Mutations in an antibody Fv modelled against RaiA

The target was RaiA, a ribosome-associated translation inhibitor from Pseudomonadota. The binder was an antibody Fv, made up of heavy-chain and light-chain variable domains. None of these molecules was made or assayed, and every structure and binding effect described here was computed.

Target sequence: METPLQISFRNMDPSEAVEANVREKASKLERFFDRITSCRVVIEAPHRHHHKGKLYNVRIDLTVPGKELVVTHSGPGNHAHEDVYVAIRDAFGAAARQLEDHARKIREA

Starting Fv: VH: QVQLVESGGGVVQPGRSLRLSCAASGFTFSDYGMHWVRQAPGKGLEWVAIIRYDGSGKYYADSVKGRFTISRDNSKNTLHLQMNSLRAEDTAIYYCARVNGSGDGRGYDNGMDVWGQGTTVTVSS VL: QSVLTQPPSVSEAPRQRVTISCSGSSSNIGIFNVNWYQQFPGKAPKLLIYYNNKRPSGVSDRFSGSKSGTSASLAISGLQSEDEAYYYCAALDLDLAIEVFGGGTKLTVL

Here is the predicted structure of the unmutated complex.
């Protein structure tokens, strides 16, 4: 991936497997959106002693010309995010939707 | 008039190579991304590869990755597909197609607005 | 099987309306624009609809496209015998990182 990519872990140790998955997803995103100038991903593990404290939170900050796009993918109704890889997949899907919506607005202007 | 013309198809044995060419005319070739799409006899369309307008990005379907190489020569207005280690399942009509919309990065999901007539590749013993 | 699902065939009488469906997922149609292609036997595909509902210059307004959720639809009104062709939907897929096509729908005008 040519675009600068930063990956951070919160409330968990860094994982090579998770980092590799994030790099793969970011590379696929760049394949379709070649005006991304930076990408930062923060992965936060669930807290102990929480009733529903098994949910991962994934934040993606993207910079494109003229705009910064932020995706935060956690929600009380999405128990599928107890799997960090599902949370990452869903966060990148949301990022792709925002990038596509941004591109559509530029075409329509 | 905008036109794409493929050539280089033929009948070959499995394991052999072919190089397809696509000649572009009537538009500024270097402004457009280009695809290869194939269609097996009696079957639907299958995407094969894409190359960005400046050649900076090349992407392939899993079924051809490692065997096929897409390339372009913007000075000659030509697109190429080098097909190595051909298999029977590569038998198809191969089309080159232009990304709908010029320039950087915003045209890839707007379809393919110009297609060549296709060139036939038959891989059989 | 095709990543995008289309009916294998549809048929309708002349001057009537027909709809061709295209069912995808949150990784393709749920994110990306849908394009439609028309293909006559022995001919190259032709772009019919792009960006979900836009028509290229020279395409009749009898053709219209729409997208909702993870599905798309091509509608053809005022059916004519020259509309007999195969119709393909297509979209990018983020997870596969490729362009995916539907299996195609053969339209017959009765």

Residues are numbered sequentially along each chain, without an antibody numbering scheme. The site on RaiA comprised two helical stretches and a loop. One stretch carried Lys28, Leu29, Arg31 and Phe32 and led into the loop of Phe33, Asp34 and Arg35. The other presented Ala96, Arg97, Glu100, Arg104 and Arg107. In the starting model, the light chain lay across both stretches, while the heavy chain mainly met the loop and the residues just before it. Each candidate was made from the current lead, initially the starting Fv, and compared with it.

1. Heavy-chain Asp104Gln, in CDR-H3, replaced an aspartate that lay against target Arg35 and formed a salt bridge with it. Predicted binding was essentially unchanged, and the starting Fv remained the lead. The neutral glutamine only grazed Arg35. The salt bridge therefore appeared to contribute little, as is common for ion pairs that must compete with water.

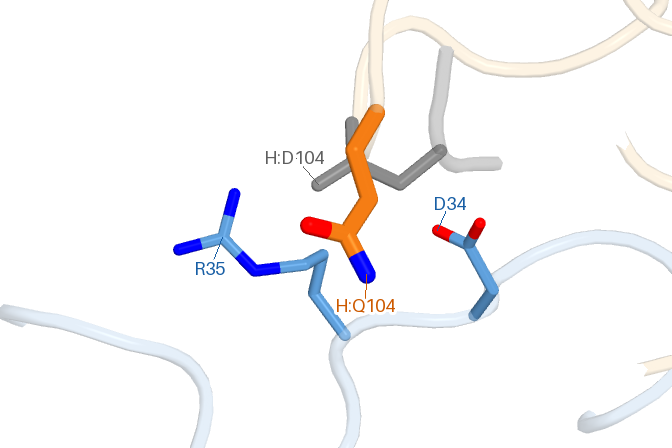
Heavy-chain Asp104Gln is shown near target Asp34 and Arg35, with the old side chain in gray, the new one in orange and target residues in blue. Throughout, dashed lines are the polar contacts of just the one model drawn; only those that persist from model to model count as bonds in the text.

2. Light-chain Leu94Val shortened a CDR-L3 side chain that rested on target Leu29 and Phe32. The result was a large predicted loss, and the mutation was dropped. No reliable bound arrangement emerged, so new contacts could not be assigned. Valine is also hydrophobic, but it branches close to the backbone and may have lacked the reach to cover this nonpolar patch.

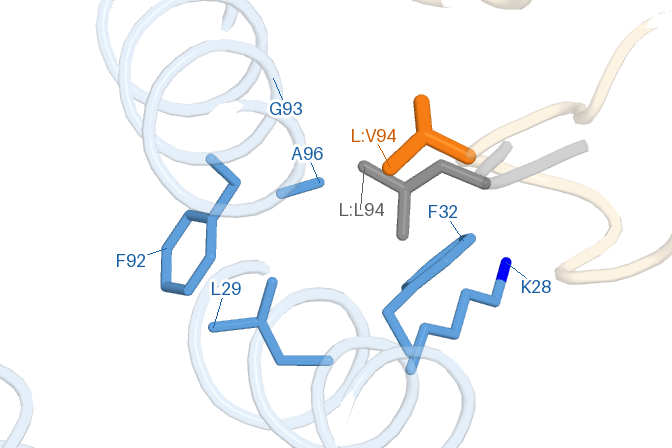
Light-chain Leu94Val is shown with target residues including Leu29, Phe32 and Ala96.

3. Light-chain Glu99Asp removed a methylene group from a CDR-L3 residue that had no persistent contact with the target. This candidate was a better predicted binder and became the current lead. The aspartate made no persistent contact either, but heavy-chain Tyr108 gained a hydrogen bond to target Asp34. An indirect adjustment of neighboring loops was possible, although the contacts did not establish a cause.

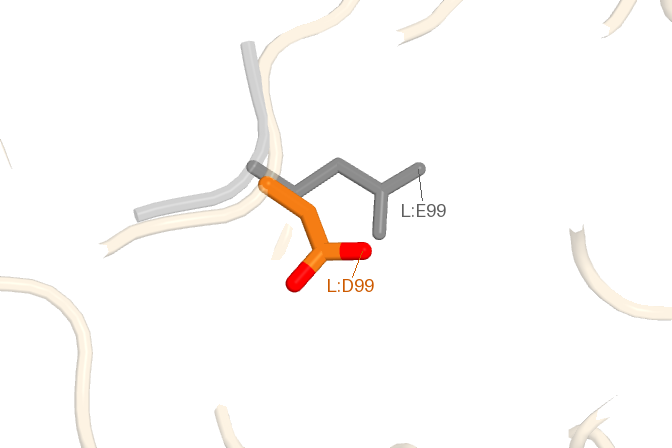
Light-chain Glu99Asp is shown, with no target residue close enough to be drawn.

4. Heavy-chain Asp109Tyr altered a CDR-H3 aspartate that sat against target Glu100, bringing like charges together. Computed binding went down, and the aspartate was kept. The tyrosine made only slight contact with target Arg31 and Phe32. Heavy-chain Arg52 gained a hydrogen bond to the backbone of target Arg31, while heavy-chain Tyr108 lost its bond to target Asp34. The bulky ring may have rearranged the loop at a cost greater than any relief of charge repulsion.

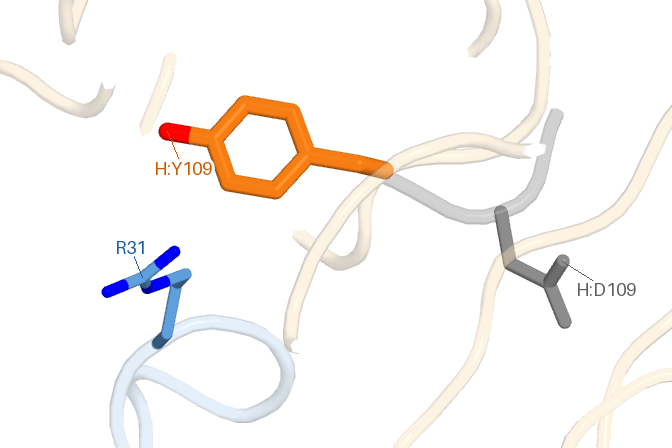
Heavy-chain Asp109Tyr is shown near target Arg31, with the old binder laid onto the new pose.

5. Light-chain Asp95Gly removed the side chain of a CDR-L3 residue whose backbone was hydrogen-bonded to target Lys28. The mutation was predicted to weaken binding and was not retained. The backbone bond survived, so the contacts did not explain the loss. Glycine may have made the loop too flexible, or the aspartate's charge may have been useful near target Lys25 and Lys28.

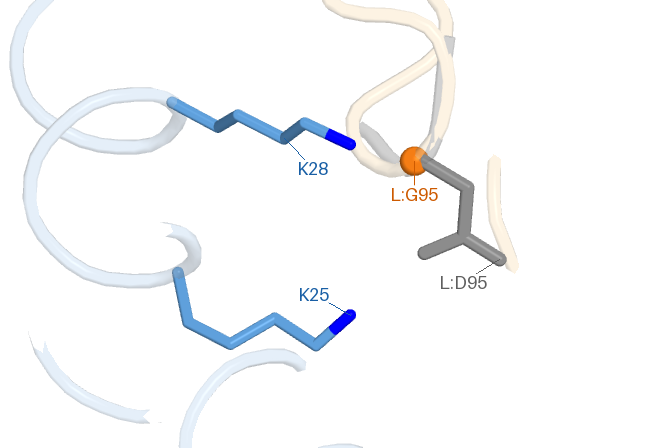
Light-chain Asp95Gly is shown beside target Lys25 and Lys28.

6. Light-chain Gly30Leu added a side chain at a CDR-L1 position in marginal contact with target Arg97. Computed binding stayed about level, leaving the lead in place. Leucine likewise only brushed Arg97, which suggested that this edge of the interface had room for a hydrophobic group but little for it to bury.

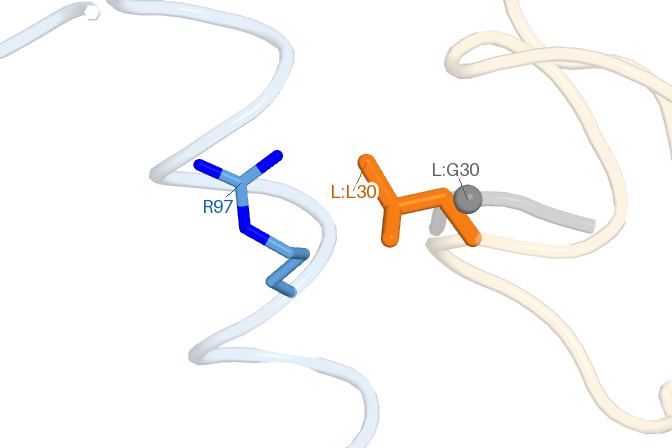
Light-chain Gly30Leu is shown beside target Arg97.

7. Light-chain Ile31Leu exchanged isomers at a CDR-L1 position that fitted against target Ala96 and Arg97. The candidate was predicted to bind worse and was set aside. Leucine settled against target Gly93 instead, and light-chain Tyr51 lost both its packing and its hydrogen bond with target Arg107. Since size and hydrophobicity were nearly the same, the position of the branch probably mattered to how the light chain sat on the helix.

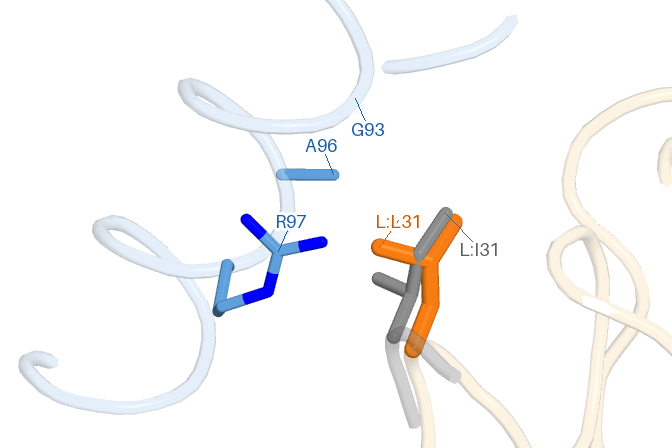
Light-chain Ile31Leu is shown with target Gly93, Ala96 and Arg97.

8. Light-chain Ala97Val enlarged a CDR-L3 residue that lay against target Lys28 and made a backbone hydrogen bond to target Arg31. Computed binding fell sharply, and alanine stayed. The complex could not be modelled with confidence. Where the backbone approaches the target this closely, even a modestly larger side chain may have prevented the loop from seating.

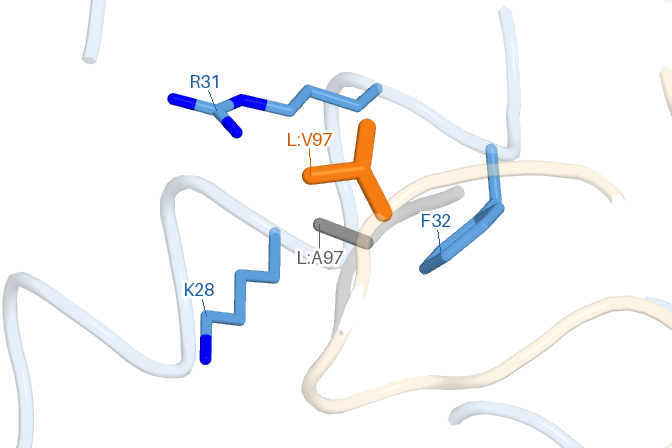
Light-chain Ala97Val is shown with target Lys28, Arg31 and Phe32.

9. Light-chain Ile98Tyr put an aromatic ring at a CDR-L3 position that lightly touched target Arg31 and Phe32. This was a poorer predicted binder, and the lead was unchanged. Tyrosine only skimmed Phe32, while light-chain Ala97 shifted from target Lys28 to Phe32. Heavy-chain Tyr108 lost its hydrogen bond to target Asp34, heavy-chain Arg52 gained one to the backbone of target Arg31, and heavy-chain Lys65 came close to that arginine's like charge. The ring apparently disturbed its surroundings without finding useful packing of its own.

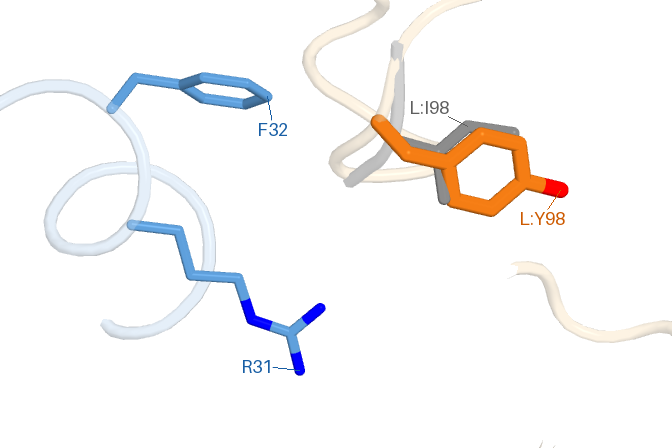
Light-chain Ile98Tyr is shown beside target Arg31 and Phe32.

10. Light-chain Tyr51Val replaced a CDR-L2 ring that lay along target Arg104 and Arg107 and was hydrogen-bonded to the latter. There was no appreciable change in predicted binding, and the mutation was not carried forward. Valine made no lasting target contact, and heavy-chain Asp109 no longer pressed against target Glu100. The tyrosine's contacts thus seemed dispensable, although easing that acidic pairing may have offset their loss.

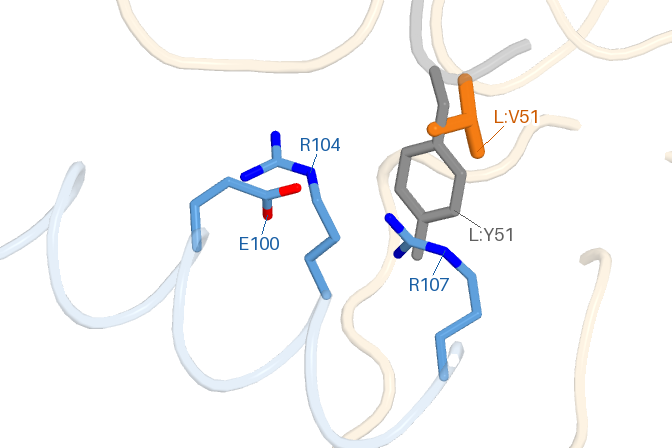
Light-chain Tyr51Val is shown with target Glu100, Arg104 and Arg107.

11. Light-chain Ala97Asn introduced a polar amide at the alanine that met target Lys28 and bonded through its backbone to target Arg31. It was predicted to weaken binding greatly and was discarded. The model gave no dependable placement of the Fv. Because hydrophobic valine and polar asparagine had fared alike, limited space was a likelier explanation than polarity.

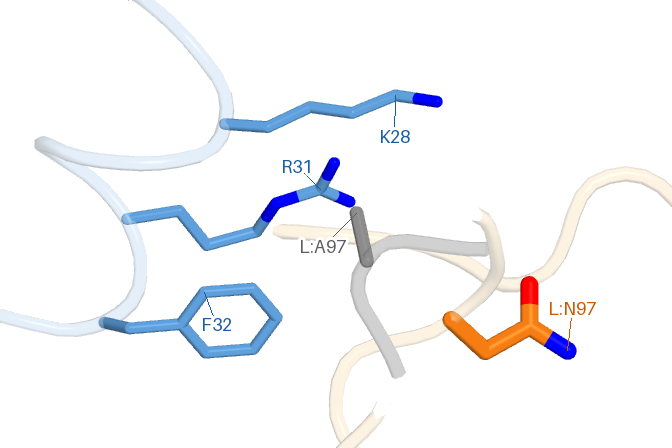
Light-chain Ala97Asn is shown with target Lys28, Arg31 and Phe32.

12. Light-chain Ile31Tyr substituted a large aromatic side chain for the isoleucine on target Ala96 and Arg97. The candidate was a far poorer predicted binder, so isoleucine was retained. Its binding geometry was too uncertain for contacts to be read. Together with the leucine result, this suggested a close fit to the helix that was upset by different branching and still more by added bulk.

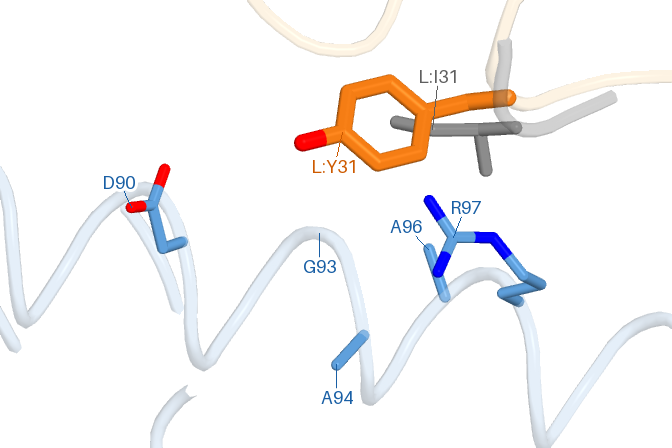
Light-chain Ile31Tyr is shown with target residues including Gly93, Ala96 and Arg97.

13. Light-chain Leu94Tyr enlarged the leucine that covered target Leu29 and Phe32. Predicted binding was comparable to that of the current lead, which was kept. Tyrosine spread over target Lys25, Lys28, Leu29, Phe32, Phe92 and Ala96 and hydrogen-bonded to the Lys25 backbone. Heavy-chain Tyr108 and Asp109 gained backbone hydrogen bonds to target Glu100, but heavy-chain Arg106 approached the like charge of target Arg35. Contacts were lost between heavy-chain Tyr108 and target Asp34, light-chain Ile31 and target Ala96, and light-chain Phe32 and target Phe33. These changes may have cancelled out. Unlike valine, both leucine and tyrosine appeared long enough to serve this patch.

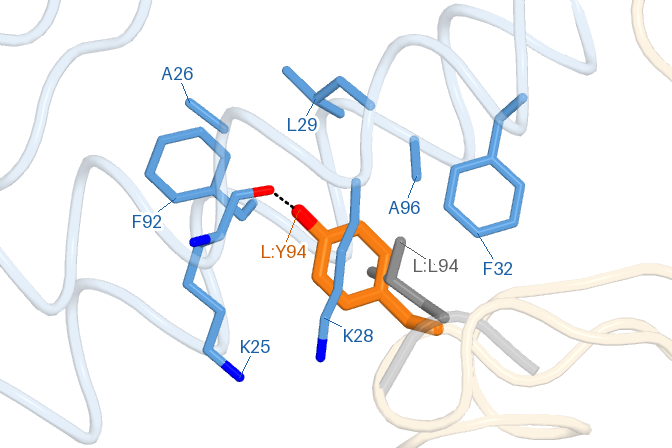
Light-chain Leu94Tyr is shown with target residues including Lys25, Leu29, Phe32 and Phe92.

14. Light-chain Asn33Ser/Tyr51Ser changed CDR-L1 and CDR-L2 together. The asparagine had been hydrogen-bonded to target Glu100, and the tyrosine had lain against target Arg104 and Arg107, with a hydrogen bond to Arg107. Computed binding went up, and both mutations entered the lead alongside Glu99Asp. Ser33 formed a hydrogen bond with target Arg104, which Ser51 scarcely reached. Small polar side chains may have accommodated the long arginine more easily. Neither serine was tried alone, so the gain could not be assigned to either.

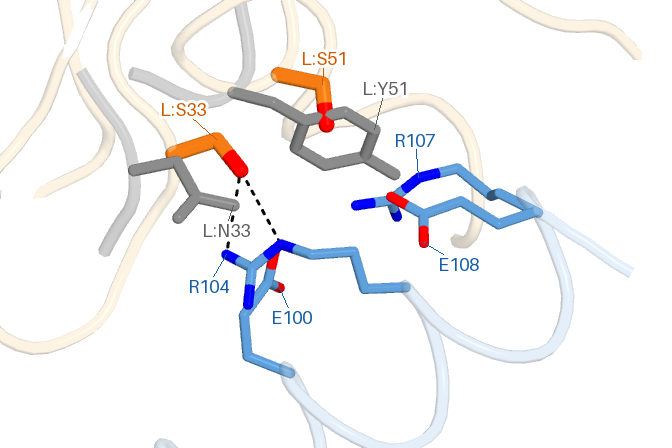
Light-chain Asn33Ser/Tyr51Ser is shown with target Glu100, Arg104, Arg107 and Glu108.

15. Heavy-chain Tyr108Lys/light-chain Asp93Ile altered CDR-H3 and CDR-L3. In the current lead, the tyrosine rested against target Phe32, and the aspartate made glancing contact with the same residue. The pair produced a severe predicted loss and was not adopted. No well-defined complex was obtained. Lysine may have been a poor substitute for aromatic packing near target Arg31, or isoleucine may have distorted CDR-L3, but the two effects could not be separated.

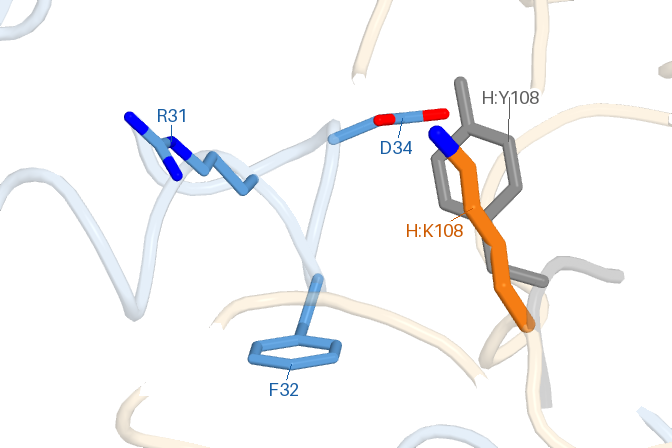
Heavy-chain Tyr108Lys is shown with target Arg31, Phe32 and Asp34.

16. Light-chain Ile98Glu placed an acid at the position that lightly touched target Arg31 and Phe32. The mutation was predicted to strengthen binding and was carried forward. Glutamate kept only the same faint contacts, and heavy-chain Asp104 ceased to lie against target Arg35, so direct contacts did not account for the gain. A flexible, negatively charged side chain may have suited the neighborhood of Arg31 better than either isoleucine or tyrosine.

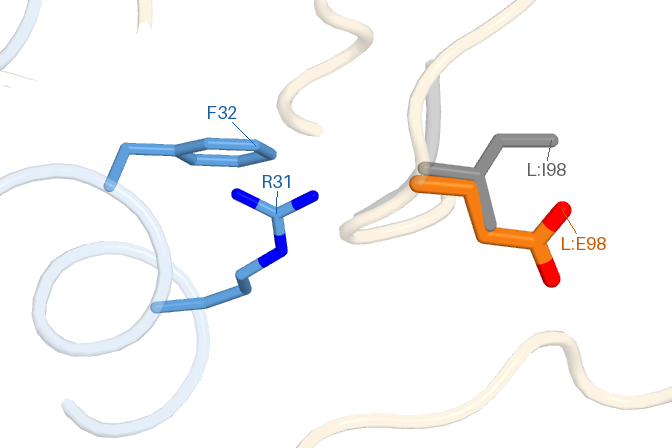
Light-chain Ile98Glu is shown beside target Arg31 and Phe32.

The best design overall carried light-chain Asn33Ser/Tyr51Ser/Ile98Glu/Glu99Asp and an unchanged heavy chain. It was predicted to bind far better than the starting Fv.

Final Fv: VH: QVQLVESGGGVVQPGRSLRLSCAASGFTFSDYGMHWVRQAPGKGLEWVAIIRYDGSGKYYADSVKGRFTISRDNSKNTLHLQMNSLRAEDTAIYYCARVNGSGDGRGYDNGMDVWGQGTTVTVSS VL: QSVLTQPPSVSEAPRQRVTISCSGSSSNIGIFSVNWYQQFPGKAPKLLIYSNNKRPSGVSDRFSGSKSGTSASLAISGLQSEDEAYYYCAALDLDLAEDVFGGGTKLTVL

In its confidently modelled interface, target Arg31 lay against heavy-chain Trp47, Ile50 and Tyr59 and formed a salt bridge with light-chain Asp99. Target Asp34 paired with heavy-chain Arg52 and was hydrogen-bonded to heavy-chain Tyr108. Along the other helical stretch, heavy-chain Arg106 and Asn110 met target Arg107, and light-chain Lys54 formed a salt bridge with target Glu108.

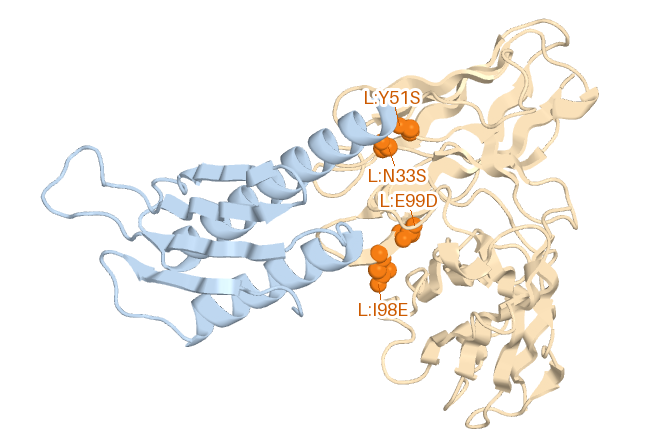
The final complex is shown with the target in pale blue, the binder in pale orange and the side chains that differ from the start as orange spheres.

Against this site, the predictions favor a closely fitted hydrophobic center supplied by the light chain. They favor isoleucine at light-chain position 31, against target Ala96 and Arg97, and a side chain with the reach of leucine or tyrosine at position 94, against target Phe32. Light-chain Leu92 and Phe32 also covered that target ring, although neither was varied. Light-chain position 97, beside target Lys28, appears to need a residue as small as alanine.

Around this center, the predictions favor acidic residues at light-chain positions 98 and 99, near target Arg31, and the pair of serines at 33 and 51, near target Arg104. They also support keeping light-chain Asp95, heavy-chain Asp109 and, less certainly, heavy-chain Tyr108 with light-chain Asp93. They disfavor reshaping light-chain Ile31, shortening Leu94, enlarging Ala97, placing glycine at light-chain 95, and introducing tyrosine at light-chain 98 or heavy-chain 109. The salt bridge to target Arg35 and added bulk at light-chain position 30 offered little predicted benefit.